Engineer: The target is 2-amino-4-hydroxy-6-hydroxymethyldihydropteridine pyrophosphokinase from Alphaproteobacteria, and the binder is a nanobody.

Target sequence: MYKLIYLGIGSNLNGKDNETPLQNCKKAIIELKKNINVSKISSWYKSEPVPVSNQPWFINCVVEINTNKSPLDLLDLVLSIEENFGRMRKKRNEARIIDIDIIDYKKKVIYERNKLITPHPRMHERSFVLLPFKELYPKWVHPIEKKGLQELIDNLTDKQKILKIGKK

Starting nanobody: EVQLVESGGGLVQPGRSLTLSCAASGFTFRYRVLGWYRQAPGKQRELVAAIYYDPTNYADSVKGRFTISRDNAKNSIYLQMNSLRPEDTALYYCAASTSPYFEDAYWGQGTQVTVSS

Predicted structure:
């Protein structure tokens, strides 16, 4: 059965062992591979924080996965991997070493109260999602907007600096 | 200039119906979960109903009696409240968020619903 699921992976903090954000993202992919099939990995992207600040730039990629896990079971896996990288502090935005988001789950519009929305509700404004996602699935069409990834990219209004820095 | 404005509240007798409306201005509610919350005197604010395009969610206490709906063209959501009970008395708030938790939500000012003989 053909199943297309896409995760966004990002980091802008060093890990506990002085691992770089890029190393954190690569470790997250290794942890995902222990549990699910990761069939495609995008190039790495480096992006300016939004809003602009003195925070380190983010490293991001998108991965394509294949799994029989339900959306909520996949969310549980993703959250457990994030937690293993580092405990969250009370300040939610500053606590995570790694972020793993479910971007798209089989083109389904999903709402689970207090848990999950797919497609990710902010993907349409995030170049660090749209650009790497387009690498993996250039003909993807948003199930709500009925717009392709290039049209979503063209509609971006912010001028966030973003650089493609290479392939895995 | 982002606003959510509720209307349609009032005093009604038990067993009657009301329709609440909420209109958004300064933004569209595309990509947002939309919801109705209520807060009764002395109680915490609670989710009554939420909608994300097609999927809906209802509090157990209102399931079967209340219906949430949305009208994208009018940038509005509605709460049809049937078979009202005294325990439905509360200040009802409209909310819109890009989070399933309603974090960083836009909130309306509320409209009062009072169910009393």
């Amino acid at each position: 059965m053909y199943k297309l699921i896409y995760l966004g992976i990002g980091s802008n903090l060093n890990g506990k062992d002085n691992e770089t954000p890029l190393q954190n993202c690569k470790k997250a992919i290794i942890e995902l591979k222990k549990n699910i099939n990761v069939s495609k990995i995008s190039s790495w992207y480096k992006s300016e924080p939004v809003p602009v600040s003195n925070q380190p730039w983010f490293i991001n990629c998108v991965v394509e996965i294949n799994t029989n896990k339900s959306p909520l079971d996949l969310l549980d896996l993703v959250l457990s991997i994030e937690e293993n990288f580092g405990r969250m502090r009370k300040k939610r935005n500053e606590a995570r070493i790694i972020d793993i988001d479910i971007i798209d789950y089989k083109k389904k519009v999903i709402y689970e109260r207090n848990k999950l929305i797919t497609p990710h509700p902010r993907m349409h404004e995030r170049s660090f999602v749209l650009l790497p996602f387009k690498e993996l699935y250039p003909k993807w069409v948003h199930p709500i907007e009925k717009k392709g990834l290039q049209e979503l990219i063209d509609n971006l209004t912010d001028k966030q600096k973003i650089l493609k820095i290479g392939k895995k | 200039e982002v606003q959510l404005v509720e209307s349609g509240g009032g005093l009604v007798q038990p067993g009657r119906s009301l329709t609440l409306s909420c209109a958004a201005s300064g933004f569209t509610f595309r990509y947002r979960v939309l919801g109705w919350y209520r807060q009764a005197p002395g109680k915490q604010r609670e989710l009554v109903a939420a909608i994300y395009y097609d999927p809906t969610n209802y509090a157990d206490s209102v399931k079967g009696r209340f219906t949430i709906s949305r009208d994208n063209a009018k940038n509005s959501i509605y709460l049809q409240m049937n078979s009202l009970r005294p325990e439905d008395t509360a200040l009802y708030y409209c909310a819109a968020s890009t989070s399933p938790y309603f974090e960083d939500a836009y909130w309306g000012q509320g409209t009062q619903v009072t169910v009393s003989s």

How does it sit?

Analyst: The structures and effects described here are a model's predictions, plausible but unverified by measurement. Numbering runs sequentially along each chain, without an antibody scheme.

In CDR1, Arg30 and Tyr31 meet target Glu145, while Val33 rests on target Tyr111 and Ile117. In CDR2, Tyr52 lies across a hydrophobic patch and Asn57 hydrogen-bonds to target Arg113. In CDR3, Pro100 lies along target residues Asn114 to Ile117.

Engineer: How would you describe the impact of Y31R/E103W on binding?

Analyst: Negative, the model suggests. The binder gives up Tyr31, which touches target His124 and hydrogen-bonds to Glu145, along with the salt bridge from CDR3's Glu103 to target Arg92. The variant cannot be placed reliably, so its new contacts are unknown.

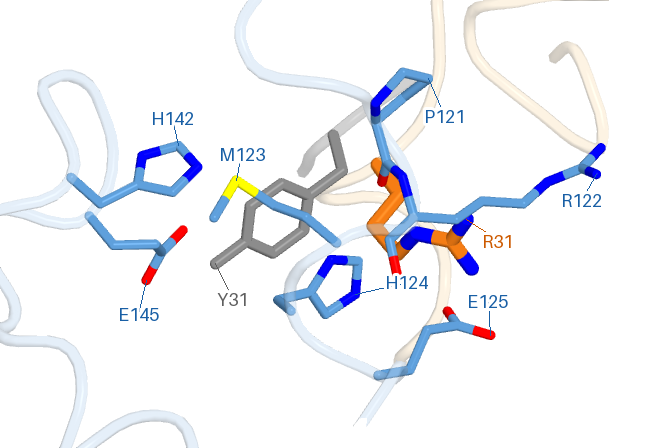
Y31R is overlaid on the earlier pose near target His124 and Glu145, with the old side chain gray, the new one orange and target residues blue. The close-ups each come from a single predicted structure, whose polar contacts are dashed; the text goes by what most predictions agree on, which may be fewer bonds.

Engineer: Evaluate V33I/D104Q: better binder, worse binder, or equivalent?

Analyst: A worse binder, by prediction. Isoleucine's extra carbon may crowd the spot where Val33 meets target Tyr111 and Ile117. CDR3's Asp104 has no consistent target contact, but with the new pose uncertain, either mutation could be responsible.

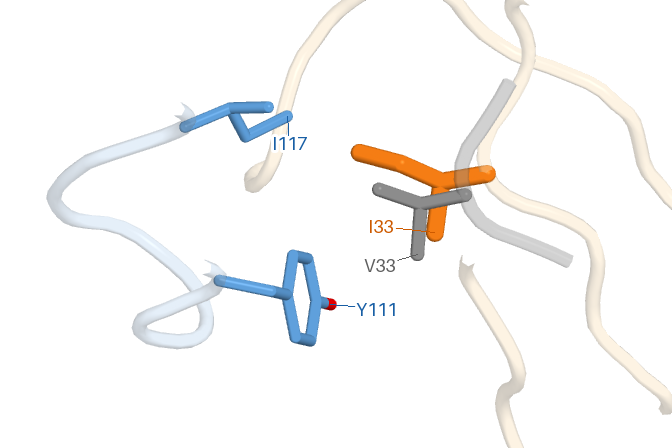
V33I is shown beside target Tyr111 and Ile117.

Engineer: Is the N57D variant a stronger binder than the parent sequence, or a weaker one?

Analyst: A stronger one, as modelled. Asn57's hydrogen bond to target Arg113 becomes a salt bridge, and Asp57 also touches target Tyr111. The binder's neighboring Tyr58 gains a backbone hydrogen bond to that arginine. Aspartate probably suits the site by adding a complementary charge at nearly the same size. N57D joins the parent sequence.

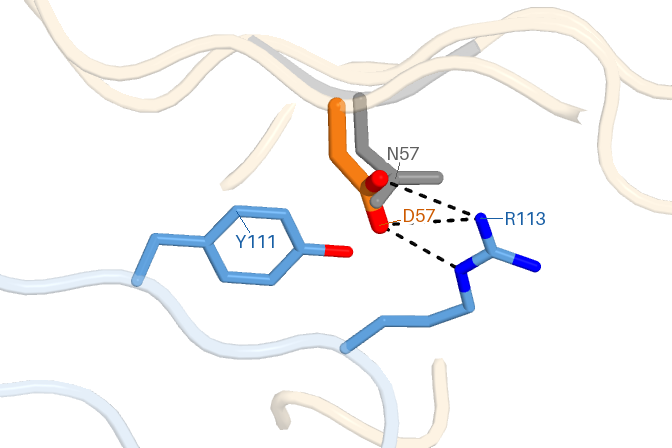
N57D is shown with target Tyr111 and Arg113.

Engineer: If Y52V/P55F goes in, what happens to binding?

Analyst: Predicted binding decreases. In CDR2, Tyr52 spans target Val109, Tyr111, Ile117 and Ile144, and Pro55 touches target Val109. Valine probably cannot cover that patch, and phenylalanine nearby does not appear to compensate, though no dependable pose shows this.

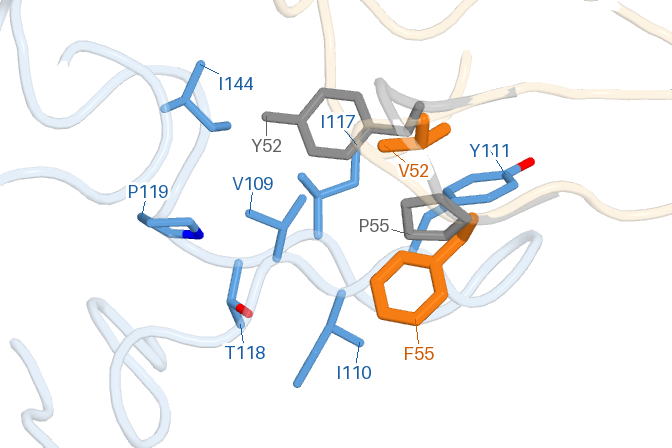
Y52V/P55F is overlaid on the earlier pose near target Val109, Tyr111, Ile117 and Ile144.

Engineer: Does D57N/Y101R make the association less stable?

Analyst: Yes, far less stable in the prediction. The salt bridge to target Arg113 is removed. So is CDR3's Tyr101, which touches target Arg92 and hydrogen-bonds to the backbone of target Asn114. An arginine there might be repelled by Arg92, but the variant's placement is unresolved.

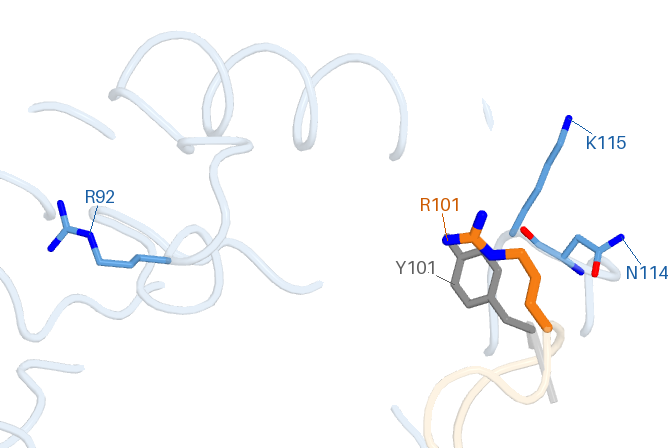
Y101R is shown near target Arg92, Asn114 and Lys115.

Engineer: What is the impact of Y52I alone?

Analyst: Strongly negative, according to the model, which finds no convincing arrangement. Isoleucine is hydrophobic, so that property alone seems insufficient here. The target patch from Val109 across to Ile144 probably needs the reach and flat face of the tyrosine ring.

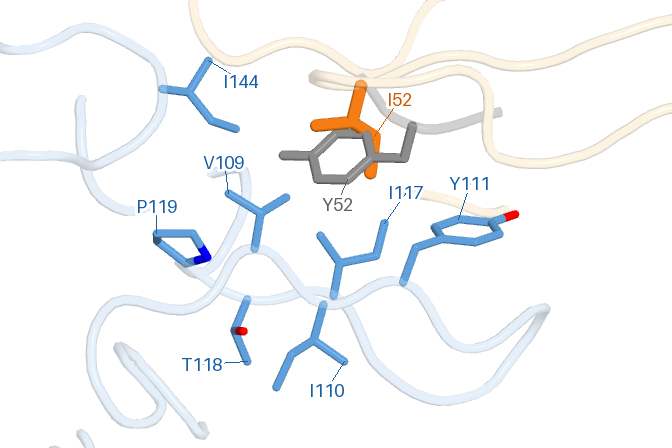
Y52I is shown among target Val109, Tyr111, Ile117 and Ile144.

Engineer: Evaluate Y52R/D57M: better, worse, or equivalent?

Analyst: A far worse binder, as computed. A charged side chain replaces the ring on the hydrophobic patch, and a neutral one replaces the acid facing target Arg113. Both look like chemical mismatches, though there is no reliable pose to check.

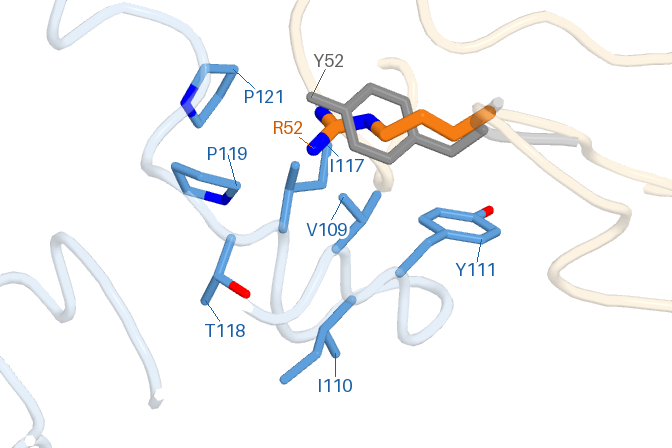
Y52R is overlaid on the earlier pose near target Val109, Tyr111 and Ile117.

Engineer: Which better describes V33P/D57G, stronger than the parent sequence or weaker?

Analyst: Much weaker, the model predicts, and its contacts are undetermined. Glycine cannot form the salt bridge to target Arg113. Proline may distort the binder's backbone where Val33 meets target Tyr111 and Ile117.

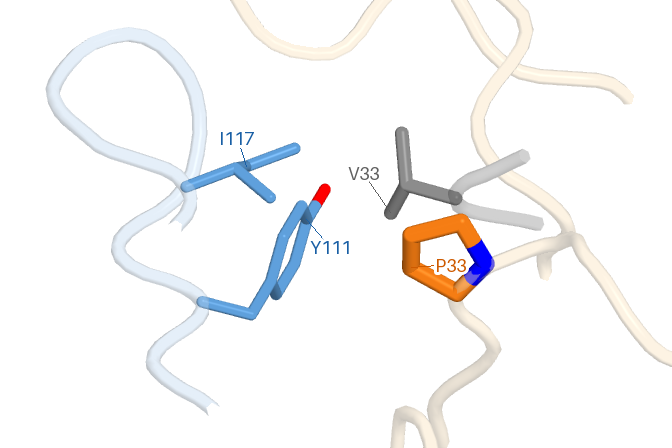
V33P is shown next to target Tyr111 and Ile117.

Engineer: What happens to binding with Y53G/F102W?

Analyst: It is expected to increase. CDR3's Phe102 only grazes target Tyr111, whereas tryptophan, which has a ring NH, hydrogen-bonds to it. In CDR2, Gly53 surrenders most of Tyr53's contact with target Ile144, but Tyr52 gains a hydrogen bond to the backbone of target Pro119, perhaps because the loop settles differently. The binder's Glu103 loses its salt bridge to target Arg92. Neither mutation can take sole credit, and both carry forward.

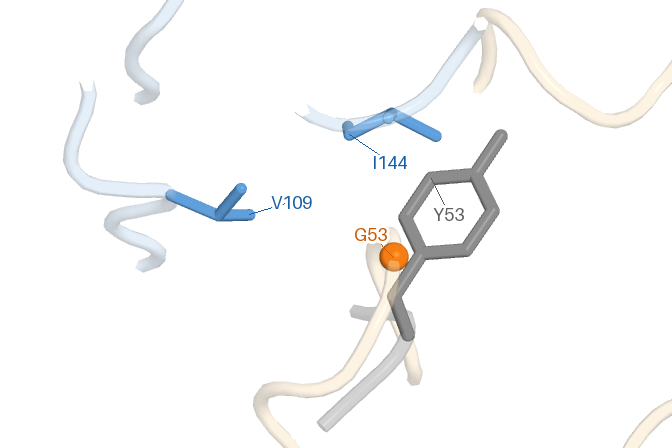
Y53G is shown with target Val109 and Ile144.

Engineer: Does P55L/S99D destabilize the association?

Analyst: No, computed stability is about the same. Leu55 extends the binder's contact from target Val109 to Ile110 and Tyr111, while CDR3's position 99 only brushes target Ile117 as either residue. The added contact brings no evident net benefit, so the parent sequence stays.

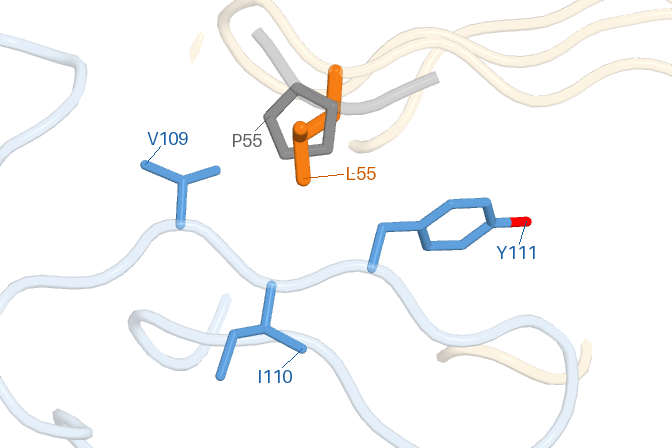
P55L is shown beside target Val109, Ile110 and Tyr111.

Engineer: How would you describe the impact of Y52R/Y58F?

Analyst: Very negative in the model, with no trustworthy pose. The binder loses Tyr52, with its broad packing and its bond to target Pro119. CDR2's Tyr58 holds target Arg113 through a backbone bond, which phenylalanine could also make, so Y52R is the likelier cause, though it is not isolated.

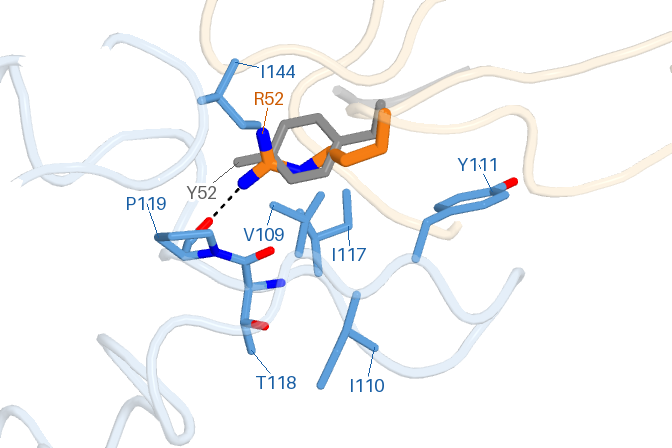
Y52R is shown among target Val109, Ile117, Pro119 and Ile144.

Engineer: Evaluate R30S/Y101S: better, worse, or equivalent?

Analyst: A better binder, by prediction. The binder's Arg30 forms a salt bridge with target Glu145 but sits near the target's positive Lys147. Serine hydrogen-bonds to Glu145 and plausibly relieves that repulsion. In CDR3, Ser101 loses tyrosine's hydrogen bond and keeps only a faint contact with target Asn114, so that bond seems dispensable here. The mutations enter the parent sequence together.

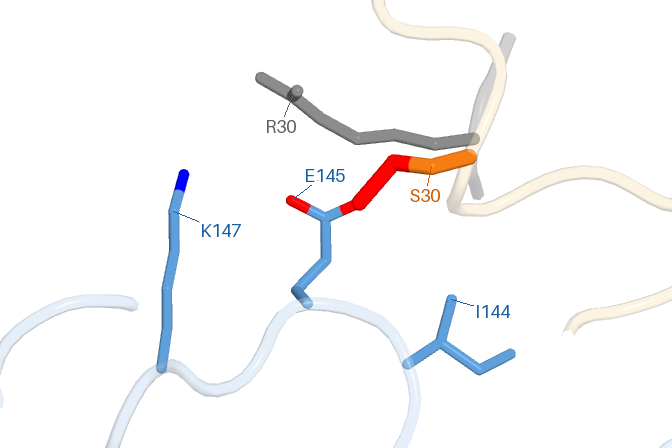
R30S is shown near target Ile144, Glu145 and Lys147.

Engineer: Is A50Y/Y52Q stronger or weaker than that parent sequence?

Analyst: Far weaker, as modelled. CDR2's small Ala50 sits against target Tyr111, where tyrosine may not fit, and glutamine replaces the binder's Tyr52 ring with a flexible polar chain. These are inferences, since the variant has no well-defined placement.

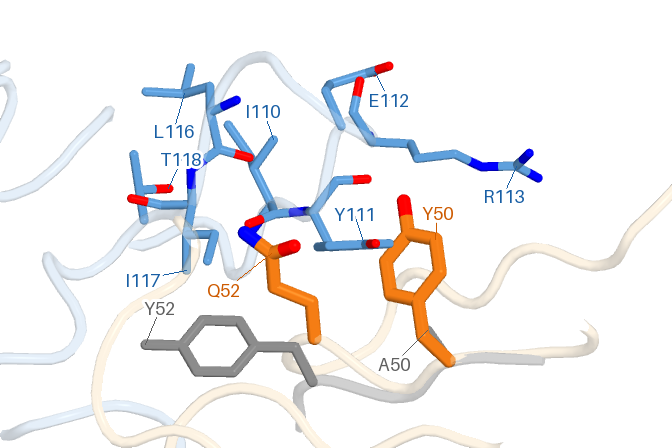
A50Y/Y52Q is overlaid on the earlier pose near target Tyr111, Arg113 and Ile117.

Engineer: Suppose G53Y/D57N restores two starting residues. What happens to binding?

Analyst: Predicted binding falls sharply. The binder's Tyr53 regains target Ile144, but Asn57 touches target Arg113 without a salt bridge. The binder also loses the hydrogen bonds from Ser30 and Tyr58, and Pro55's contact with target Val109. Its Tyr52 and Thr56 now lean on target Tyr111, suggesting a shifted, less favorable fit.

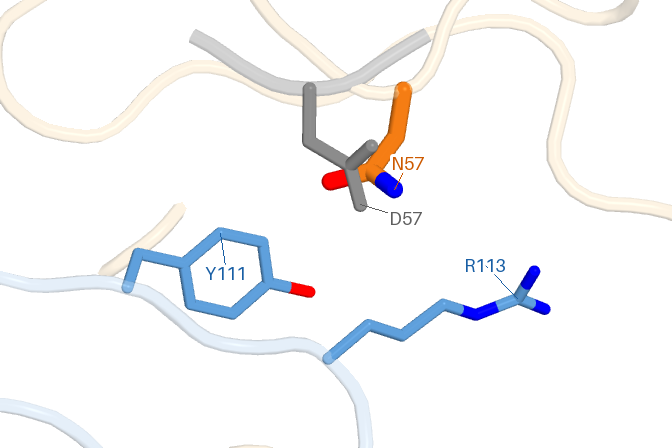
D57N is shown with target Tyr111 and Arg113.

Engineer: Does Y31N/D57E make the association less stable?

Analyst: Yes, in the model it does. The binder's Asn31 hydrogen-bonds to target His124 and Glu145 but lacks tyrosine's contact with His142. Its Glu57 keeps the salt bridge and adds a hydrogen bond to target Tyr111, while its Tyr58 loses the backbone bond to target Arg113. The missing ring or the longer acid may outweigh the new bonds, but the contacts do not settle it.

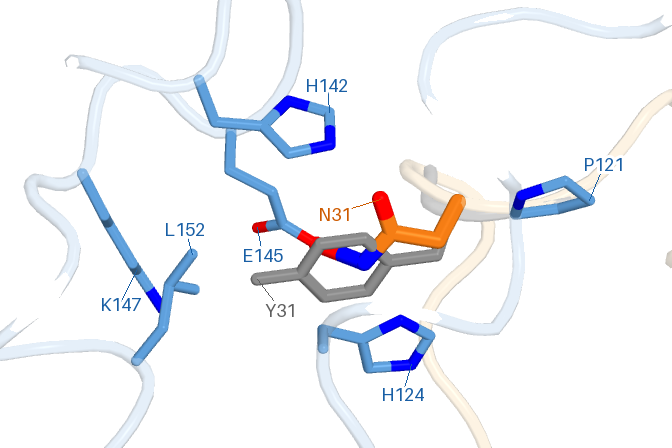
Y31N is shown among target His124, His142 and Glu145.

Engineer: And the impact of L34M/P55V?

Analyst: Positive, the prediction says, so both are kept. CDR1's position 34 has no persistent target contact as either residue, and CDR2's Val55 rests on target Val109 just as proline does. The contacts do not explain the gain, which might come from the binder's internal packing or loop shape.

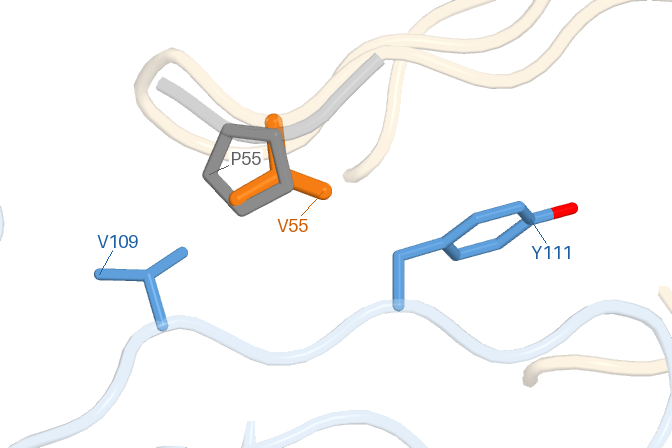
P55V is shown beside target Val109 and Tyr111.

Engineer: Which design is best overall?

Analyst: The one carrying R30S/L34M/Y53G/P55V/N57D/Y101S/F102W. It is predicted to bind far better than the starting nanobody, with a confidently modelled interface.

Its sequence: EVQLVESGGGLVQPGRSLTLSCAASGFTFSYRVMGWYRQAPGKQRELVAAIYGDVTDYADSVKGRFTISRDNAKNSIYLQMNSLRPEDTALYYCAASTSPSWEDAYWGQGTQVTVSS

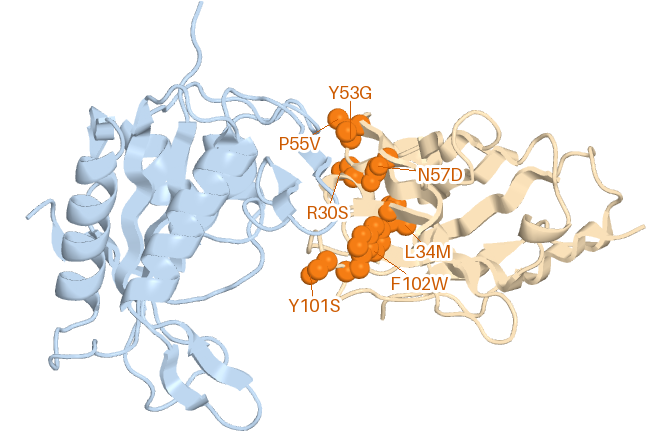
The whole final complex shows the target in pale blue and the binder in pale orange, with side chains that differ from the start as orange spheres.

Engineer: What does this target want from a binder?

Analyst: The predictions most clearly favor two CDR2 residues. One is Tyr52, whose ring covers target Val109, Ile117 and Ile144. The other is Asp57, a short acid facing target Arg113.

With less certainty, because the mutations come in pairs, they favor the binder's compact Val33 and Ala50 against target Tyr111, with Trp102 hydrogen-bonding to it. They also favor the binder's aromatic Tyr31 by target His124 and His142, and its small, neutral Ser30 by target Glu145. Met34, Gly53, Val55 and Ser101 in the binder accompany gains. Its Leu47, Thr98 and Pro100 contribute contacts but are never varied.

The predictions argue against aliphatic or polar replacements for the binder's Tyr52 and against neutralizing Asp57, and more tentatively against lengthening that acid or adding bulk at 33 and 50. Extra contacts alone do not guarantee better predicted binding.